Nanobody substitutions against a pyridoxamine 5'-phosphate oxidase N-terminal domain-containing protein

Sequence of the target, a pyridoxamine 5'-phosphate oxidase N-terminal domain-containing protein: MATDPRNPSDSYLSFWREYHMCTLTTPRPNGTPHVVAVGVTYDPEGGYARVITNKHSRKVANVLAAGPDGARVAVCQVDRRRWATLEGVAHIRTEAEAVADAVARYAERYGRTPAENPDRVVIEIALTRAMGRA

Starting nanobody binder, numbered sequentially along the chain: EVQLVESGGGLVQPGRSLTLSCAASGFTISGFVMTWYRQAPGKQRELVAFIFLGIPDYADSVKGRFTISRDNAKNSIYLQMNSLRPEDTALYYCAARRLRRSGSSRGVYYWGQGTQVTVSS

Predicted complex (target, then binder):
């Protein structure tokens, strides 16, 4: 079930384009998992997944605390018997253009543009593994 | 030349306070994740606190007792350590790193030499 995240099957990619809320798991500084609901966008051509969020959030602090090599993270979505997980190494992006790109991708997947938020940042996940049954 | 210089360490009794300082030169701290680490003898280095974009975060062991702050005008960060315990005894290090940027990244990561904090009766 593991595949190359840059070369998903059509059904796997389609599942990531459907409207589904996902989970994001980040490591706390003590190594325990932090899991919350997020929107995710999957970019197989670039090899990334992206989560837009607020710079004040625990998930951002967890990624920063992991240090310069980034945080090992996972995102997952489930729809009855279908499921998909993307794993990778997360970094925080704050540049206006990176945030704008992530917001545009979010709007495309979820059918709405998030309200303006000057505190918005991006958790950018350089993908290493794709798993699931879609 | 880039330097991070820690100061303010010393010997103190349990329950007392110290303020550590870390002065940066050769770069501007405002775009960096500024971090305090500590290392006790025979133990691994551990994260104590960091500050990024004015937002602090703390290890559970120091939460409520330690406060990290930043003064951009002095290009410095501080660690206010209250209610000190013997287990806070360690060499305390300041570190600075820049987040990845689009198009290129030379990771930028600087360390200070450390300042000793000893908490004993």
């Amino acid at each position: 079930m593991a595949t190359d995240p840059r070369n998903p099957s059509d059904s796997y990619l389609s599942f990531w384009r459907e409207y589904h809320m996902c989970t994001l798991t980040t490591p706390r500084p003590n190594g325990t998992p932090h899991v919350v609901a997020v929107g995710v966008t999957y970019d197989p051509e670039g090899g990334y997944a992206r989560v837009i969020t607020n710079k004040h959030s625990r998930k951002v602090a967890n990624v920063l605390a992991a240090g310069p090599d980034g945080a090992r993270v996972a995102v997952c979505q489930v729809d009855r018997r279908r499921w998909a997980t993307l794993e990778g190494v997360a970094h925080i992006r704050t540049e206006a253009e990176a945030v704008a790109d992530a917001v545009a991708r979010y709007a495309e997947r979820y059918g709405r543009t998030p309200a303006e938020n000057p505190d918005r940042v991006v958790i950018e996940i350089a993908l290493t593994r794709a798993m699931g049954r879609a | 030349e880039v330097q991070l210089v820690e100061s303010g360490g010393g010997l103190v009794q349990p329950g007392r306070s110290l303020t550590l300082s870390c002065a940066a030169s050769g770069f501007t701290i405002s775009g960096f994740v500024m971090t305090w680490y500590r290392q006790a003898p025979g133990k691994q280095r551990e994260l104590v606190a960091f500050i990024f974009l004015g937002i602090p975060d703390y290890a559970d062991s120091v939460k409520g007792r330690f406060t990290i702050s930043r003064d951009n005008a002095k290009n410095s960060i501080y660690l206010q350590m209250n209610s000190l315990r013997p287990e806070d005894t360690a060499l305390y290090y300041c570190a600075a790193r820049r987040l990845r940027r689009s198009g290129s990244s030379r990771g930028v990561y600087y360390w200070g030499q450390g300042t000793q904090v000893t908490v004993s009766s």

All structures and effects on binding described here were computed rather than measured.

1. The substitution G107S improved predicted binding over the starting design. Glycine at this CDR3 position had no stable contact with the target, whereas serine just grazed target P68. So light a contact explained little, although replacing a flexible glycine may also have steadied the loop. This variant became the template, the design on which further substitutions were made and against which they were judged.

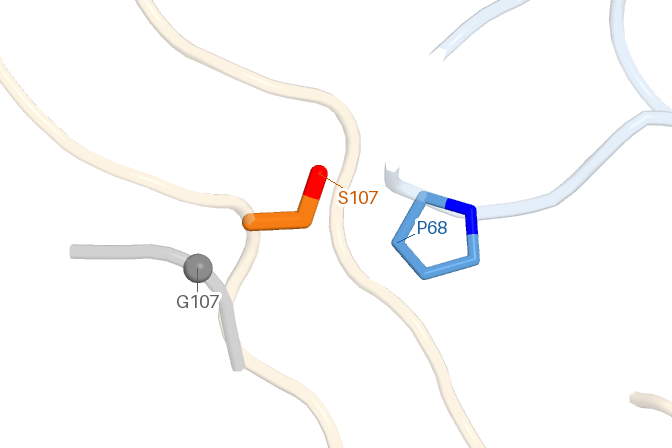
G107S beside target P68, with the old side chain in gray, the new one in orange and target residues in blue. Only one of the repeated predictions is pictured each time, with dashes for its possible hydrogen bonds; the text counts only contacts that most of the models share.

2. With R100Y, predicted affinity was lower. The CDR3 arginine had both rested against target H91 and hydrogen-bonded to it, and tyrosine kept only the packing. Binder R97 also lost its hydrogen bond to the backbone of target G67. A new bond from binder S102 to target R93 apparently did not compensate, and the template kept R100.

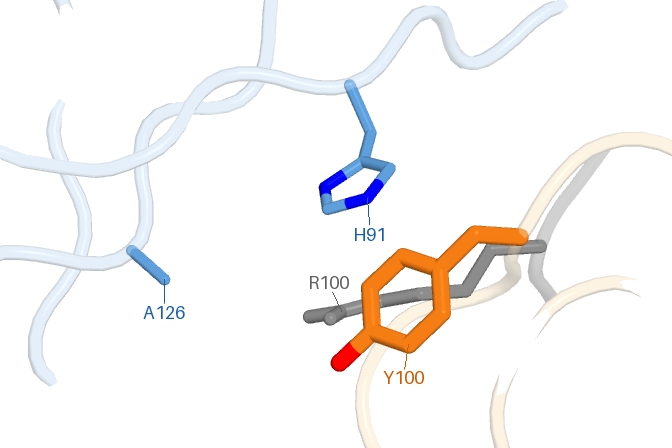
R100Y with target H91 and A126.

3. F52W+Y109F was expected to enhance affinity. In CDR2, tryptophan preserved the contacts of F52 with target L64 and T94 and also reached target K55. In CDR3, F109 lay against target P68 as the tyrosine had. Elsewhere, binder D60 gained a hydrogen bond to target N30, and binder L99 packed against target L64. The broader ring at 52 was a plausible cause, but neither substitution was tested alone. Both entered the template.

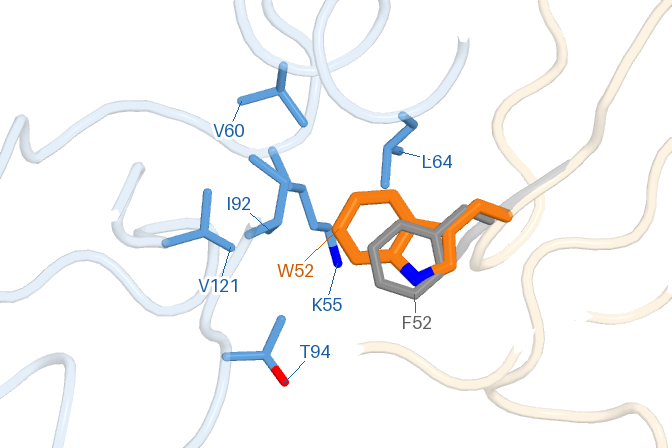
F52W among target K55, V60, L64, I92, T94 and V121.

4. F50Y+W52E greatly reduced predicted binding. In the template, these CDR2 rings covered a largely nonpolar patch, F50 over target A61, L64 and A65, and W52 over target K55, L64 and T94. The variant could not be placed reliably on the target, so its contacts were unknown. A hydroxyl and a carboxylate would probably be costly to bury there, and the pair was discarded.

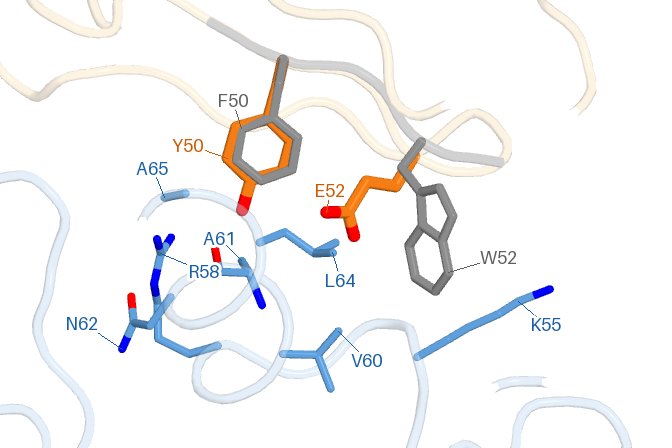
F50Y+W52E laid onto the template's pose, near target K55, A61, L64 and A65.

5. Predicted affinity was far lower for W52E+R97V, which was also set aside. Besides removing the tryptophan, it replaced a CDR3 arginine that had hydrogen-bonded to the backbone of target L64 and G67 and lain against G67 and P68. No dependable model of the complex emerged. A valine side chain cannot form such bonds and glutamate is a poor substitute for an aromatic ring, so either change could have been responsible.

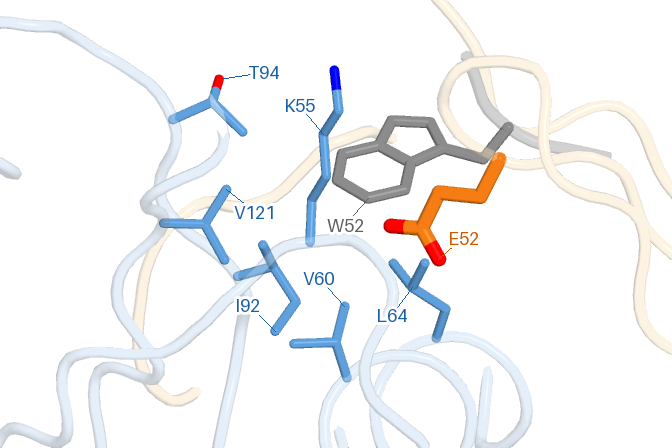
W52E superimposed on the template's pose, with target K55, V60, L64, I92, T94 and V121.

6. F50M+L99M was expected to reduce affinity sharply. M50 still touched target A61, L64 and A65, and M99 in CDR3 still touched target L64 and I92, so these contacts did not explain the loss. Elsewhere, binder D60 lost its bond to target N30, and binder K63 came near the likewise positive target R58. Flexible methionines may have fitted less snugly, and neither was retained.

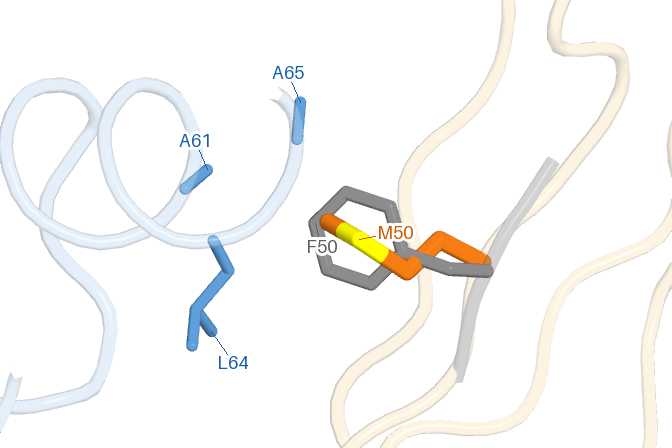
F50M against target A61, L64 and A65.

7. I55D lowered predicted affinity. The CDR2 isoleucine had leaned on K55 and H56 in a target loop. Aspartate stayed against H56 and hydrogen-bonded to it, but lost target K55 despite their opposite charges. Binder L53 made contact with that lysine instead. The new bond probably did not repay the loss of nonpolar surface, and I55 stayed.

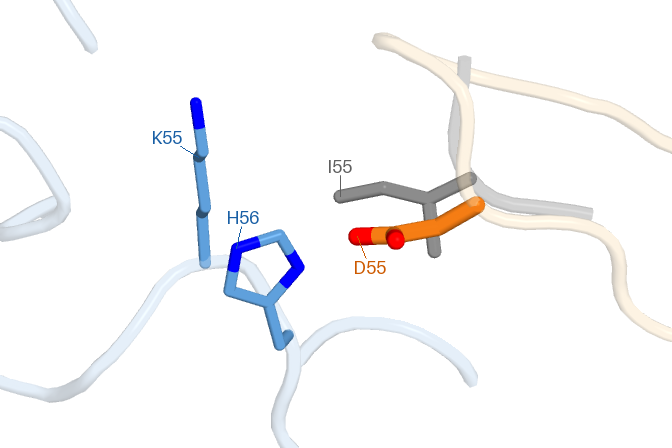
I55D beside target K55 and H56.

8. Predicted binding was reduced by I55Q as well. Glutamine kept the contact with target H56, formed no hydrogen bond and gave up target K55. Since a neutral and a charged replacement both fell short, the position seemed to favor a hydrophobic side chain spanning both target residues. The template did not change.

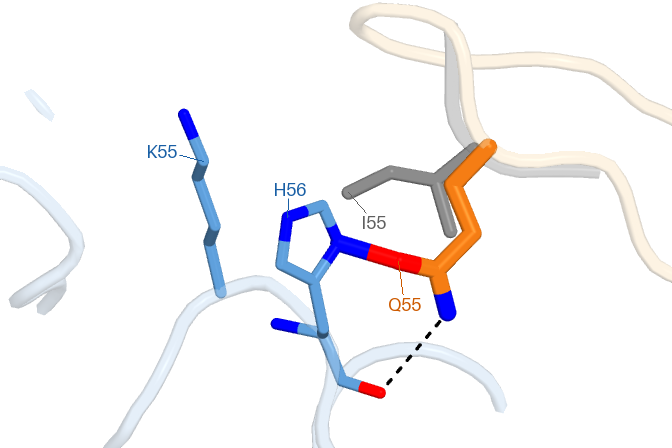
I55Q with target K55 and H56.

9. For R100E, predicted affinity was lower. Glutamate made no lasting contact with the target, forfeiting both the packing and the hydrogen bond at target H91. As with R100Y, binder R97 also lost its bond to the backbone of target G67, suggesting that R100 helped to position the nearby part of CDR3. Arginine was retained.

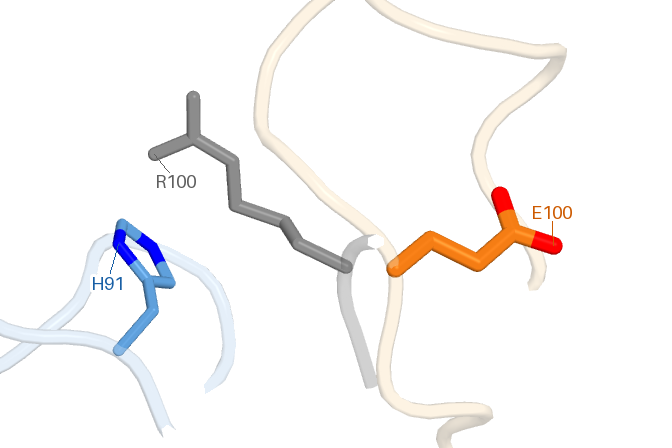
R100E and target H91.

10. D57E reduced predicted binding. The CDR2 aspartate had formed a salt bridge with R58 on a target helix, and glutamate kept it while adding contact with target A61. The contacts alone therefore gave no reason for the decline. Perhaps the shorter, less flexible acid held its charge in a better position. D57 remained in the template.

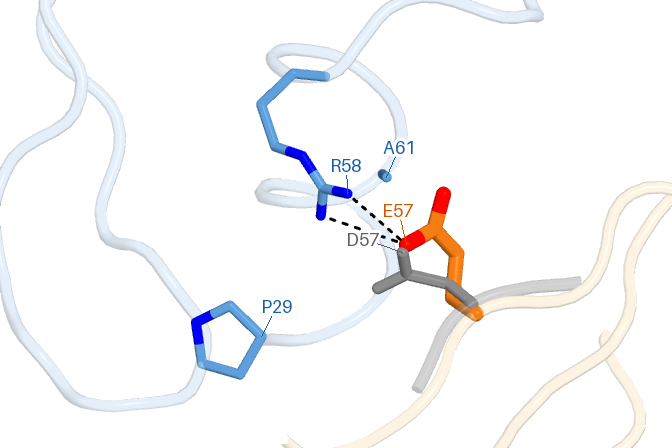
D57E with target P29, R58 and A61.

11. L53F was expected to reduce affinity. Leucine at this CDR2 position only brushed target K55, whereas phenylalanine lay firmly against it. The result was not explained by that change, and it showed that more contact need not mean stronger predicted binding. The leucine was kept.

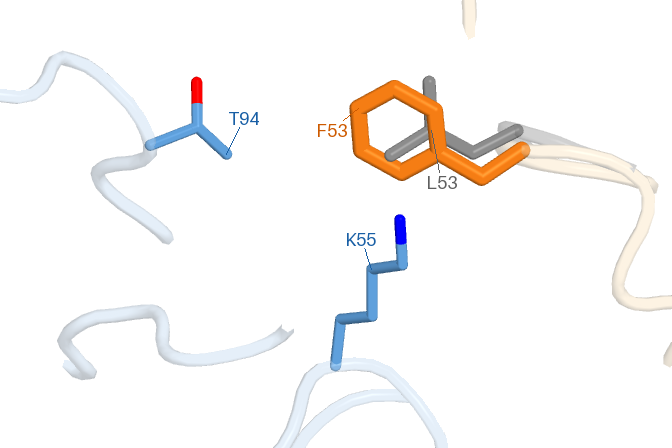
L53F near target K55 and T94.

12. With W52Y+D57E, predicted binding was greatly reduced, and neither substitution was adopted. The modelled complex was too uncertain to show what became of the packing around target L64 or the salt bridge to target R58. D57E alone had done less harm, which suggested that tyrosine, smaller than tryptophan and tipped with a hydroxyl, added to the loss.

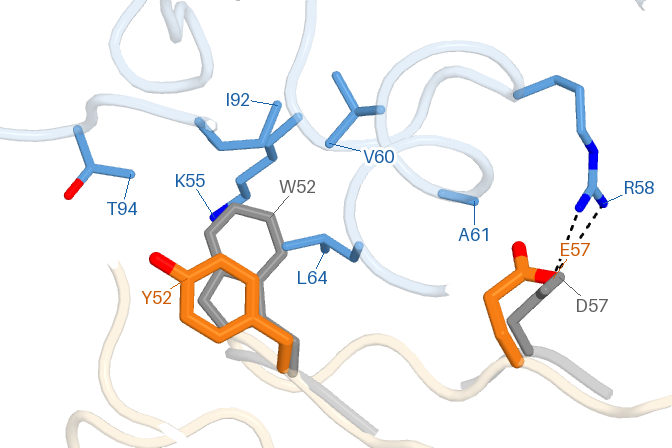
W52Y+D57E with surrounding target residues, including K55, R58, L64 and T94.

13. F50Y on its own gave a far lower predicted affinity. Phenylalanine had sat on the helical face formed by target A61, L64 and A65, and adding a single hydroxyl left no reliable binding geometry. That face probably offered the group neither room nor a partner. F50Y could thus have sufficed for the loss in trial 4, and the template kept F50.

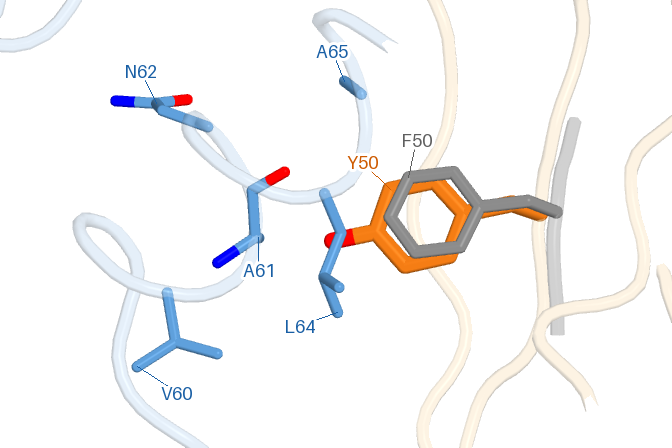
F50Y alongside target V60, A61, N62, L64 and A65.

14. I55T+F109A strongly reduced predicted binding. Threonine behaved like aspartate at 55, touching and hydrogen-bonding to target H56 while losing target K55. Alanine at 109 no longer held target P68, and binder R97 lost its bond to the backbone of target G67. Nonpolar packing was stripped from separate sites at once, so the cost could not be apportioned. The pair was dropped.

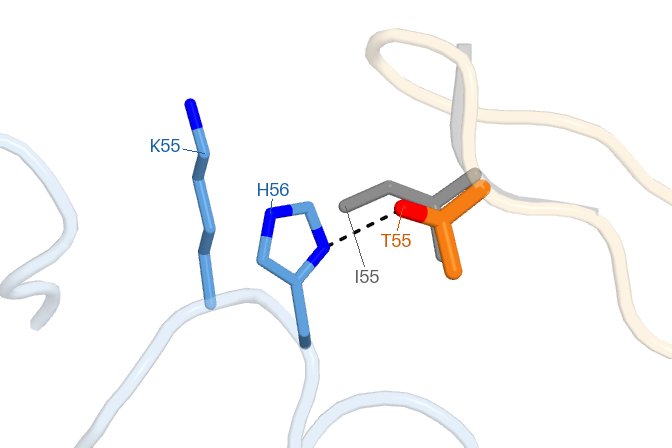
I55T next to target K55 and H56.

15. Predicted affinity was much lower with D57Y. Tyrosine lay against target P29 and R58 but could not replace the salt bridge, and the bond from binder D60 to target N30 disappeared. Set beside the milder loss with D57E, this suggested that negative charge mattered most here and side-chain length second. Aspartate stayed.

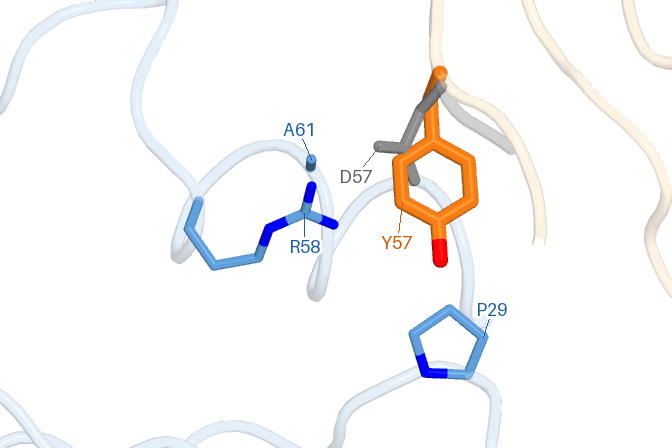
D57Y among target P29, R58 and A61.

16. R97Y greatly improved predicted binding and was carried into the template. Tyrosine kept the hydrogen bond to the backbone of target L64 and the packing against target G67 and P68, though not the bond to G67. Binder F109 now reached G67 too, and framework L47 reached target P29. The gain came even though binder D60 lost target N30, binder L99 lost target L64, and binder K63 approached the like charge of target R58. A rigid, flat ring may have suited the glycine-proline loop better than a flexible arginine.

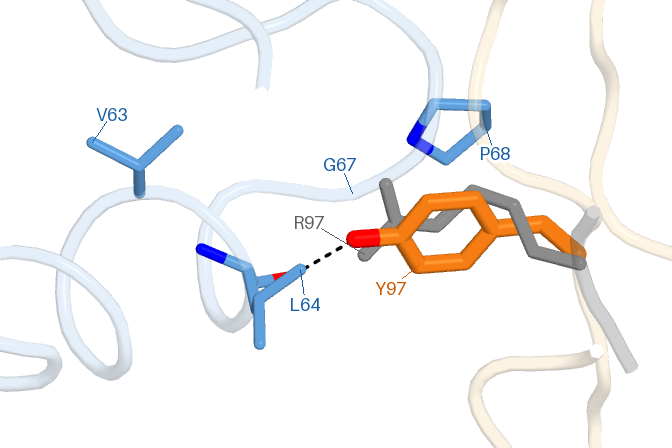
R97Y with target V63, L64, G67 and P68.

17. Y97L was expected to reduce affinity by a wide margin. Leucine still touched target G67 and P68 but had no side-chain donor for the backbone of target L64. The added contacts of binder L47 and F109 vanished, while binder L99 regained target L64 and binder K63 moved away from target R58. Nonpolar packing alone appeared insufficient at 97, and tyrosine was kept.

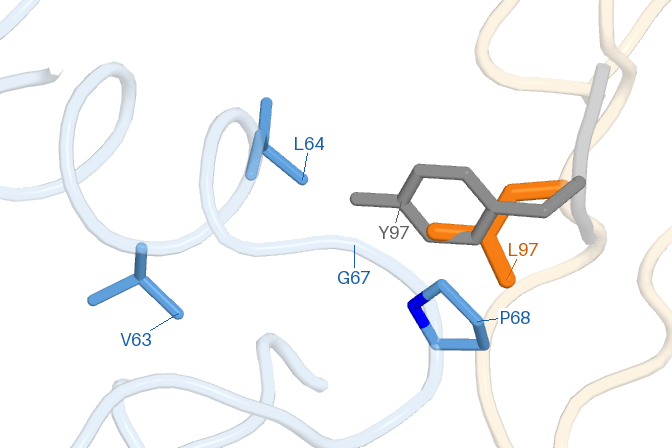
Y97L beside target V63, L64, G67 and P68.

18. F50V lowered predicted affinity. Valine reached only target A65, losing A61 and L64. Binder L47 also lost target A65 and binder F109 lost target G67, although binder S107 settled against target P68. Valine was suitably nonpolar but probably too small to cover the helical face, so F50 remained.

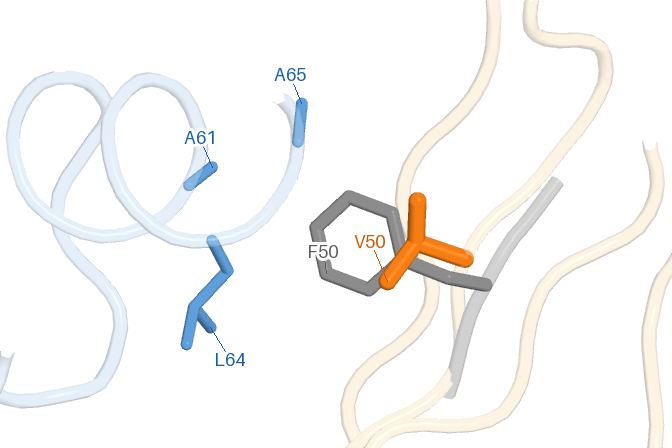
F50V facing target A61, L64 and A65.

The best design in the series carried F52W+R97Y+G107S+Y109F, with a confidently modelled interface and a far higher predicted affinity than the start. Its sequence was: EVQLVESGGGLVQPGRSLTLSCAASGFTISGFVMTWYRQAPGKQRELVAFIWLGIPDYADSVKGRFTISRDNAKNSIYLQMNSLRPEDTALYYCAAYRLRRSGSSRSVFYWGQGTQVTVSS

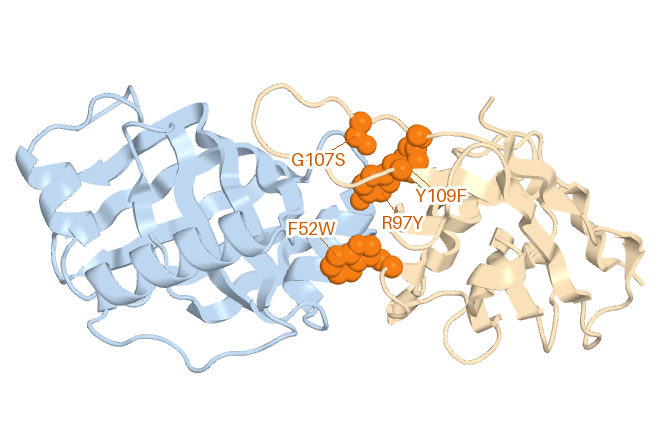
The whole final complex, with the target in pale blue, the binder in pale orange and side chains that differ from the start as orange spheres.

Overall, the predictions favored a binder that covered the target helix around A61, L64 and A65 with aromatic side chains. Binder position 50 did best as phenylalanine, large and free of a hydroxyl. Position 52 was best served by tryptophan, which in the final model touched target K55, V60, L64, I92 and T94, although it was only ever varied alongside another position. At the target's G67 and P68 loop, the predictions favored binder Y97, combining a ring with a hydrogen bond to the backbone of target L64, accompanied by an aromatic residue at 109 and serine at 107.

Around this core, they favored hydrophobic I55 against target K55 and H56, the short acid D57 opposite target R58, and R100 bonded to target H91. They disfavored polar replacements at 50 and 55, a small side chain at 50, a longer or uncharged one at 57, phenylalanine at 53, and loss of the hydrogen bond made by 97 or 100. An added contact was no guarantee of higher predicted affinity, especially when it displaced nonpolar packing or the salt bridge.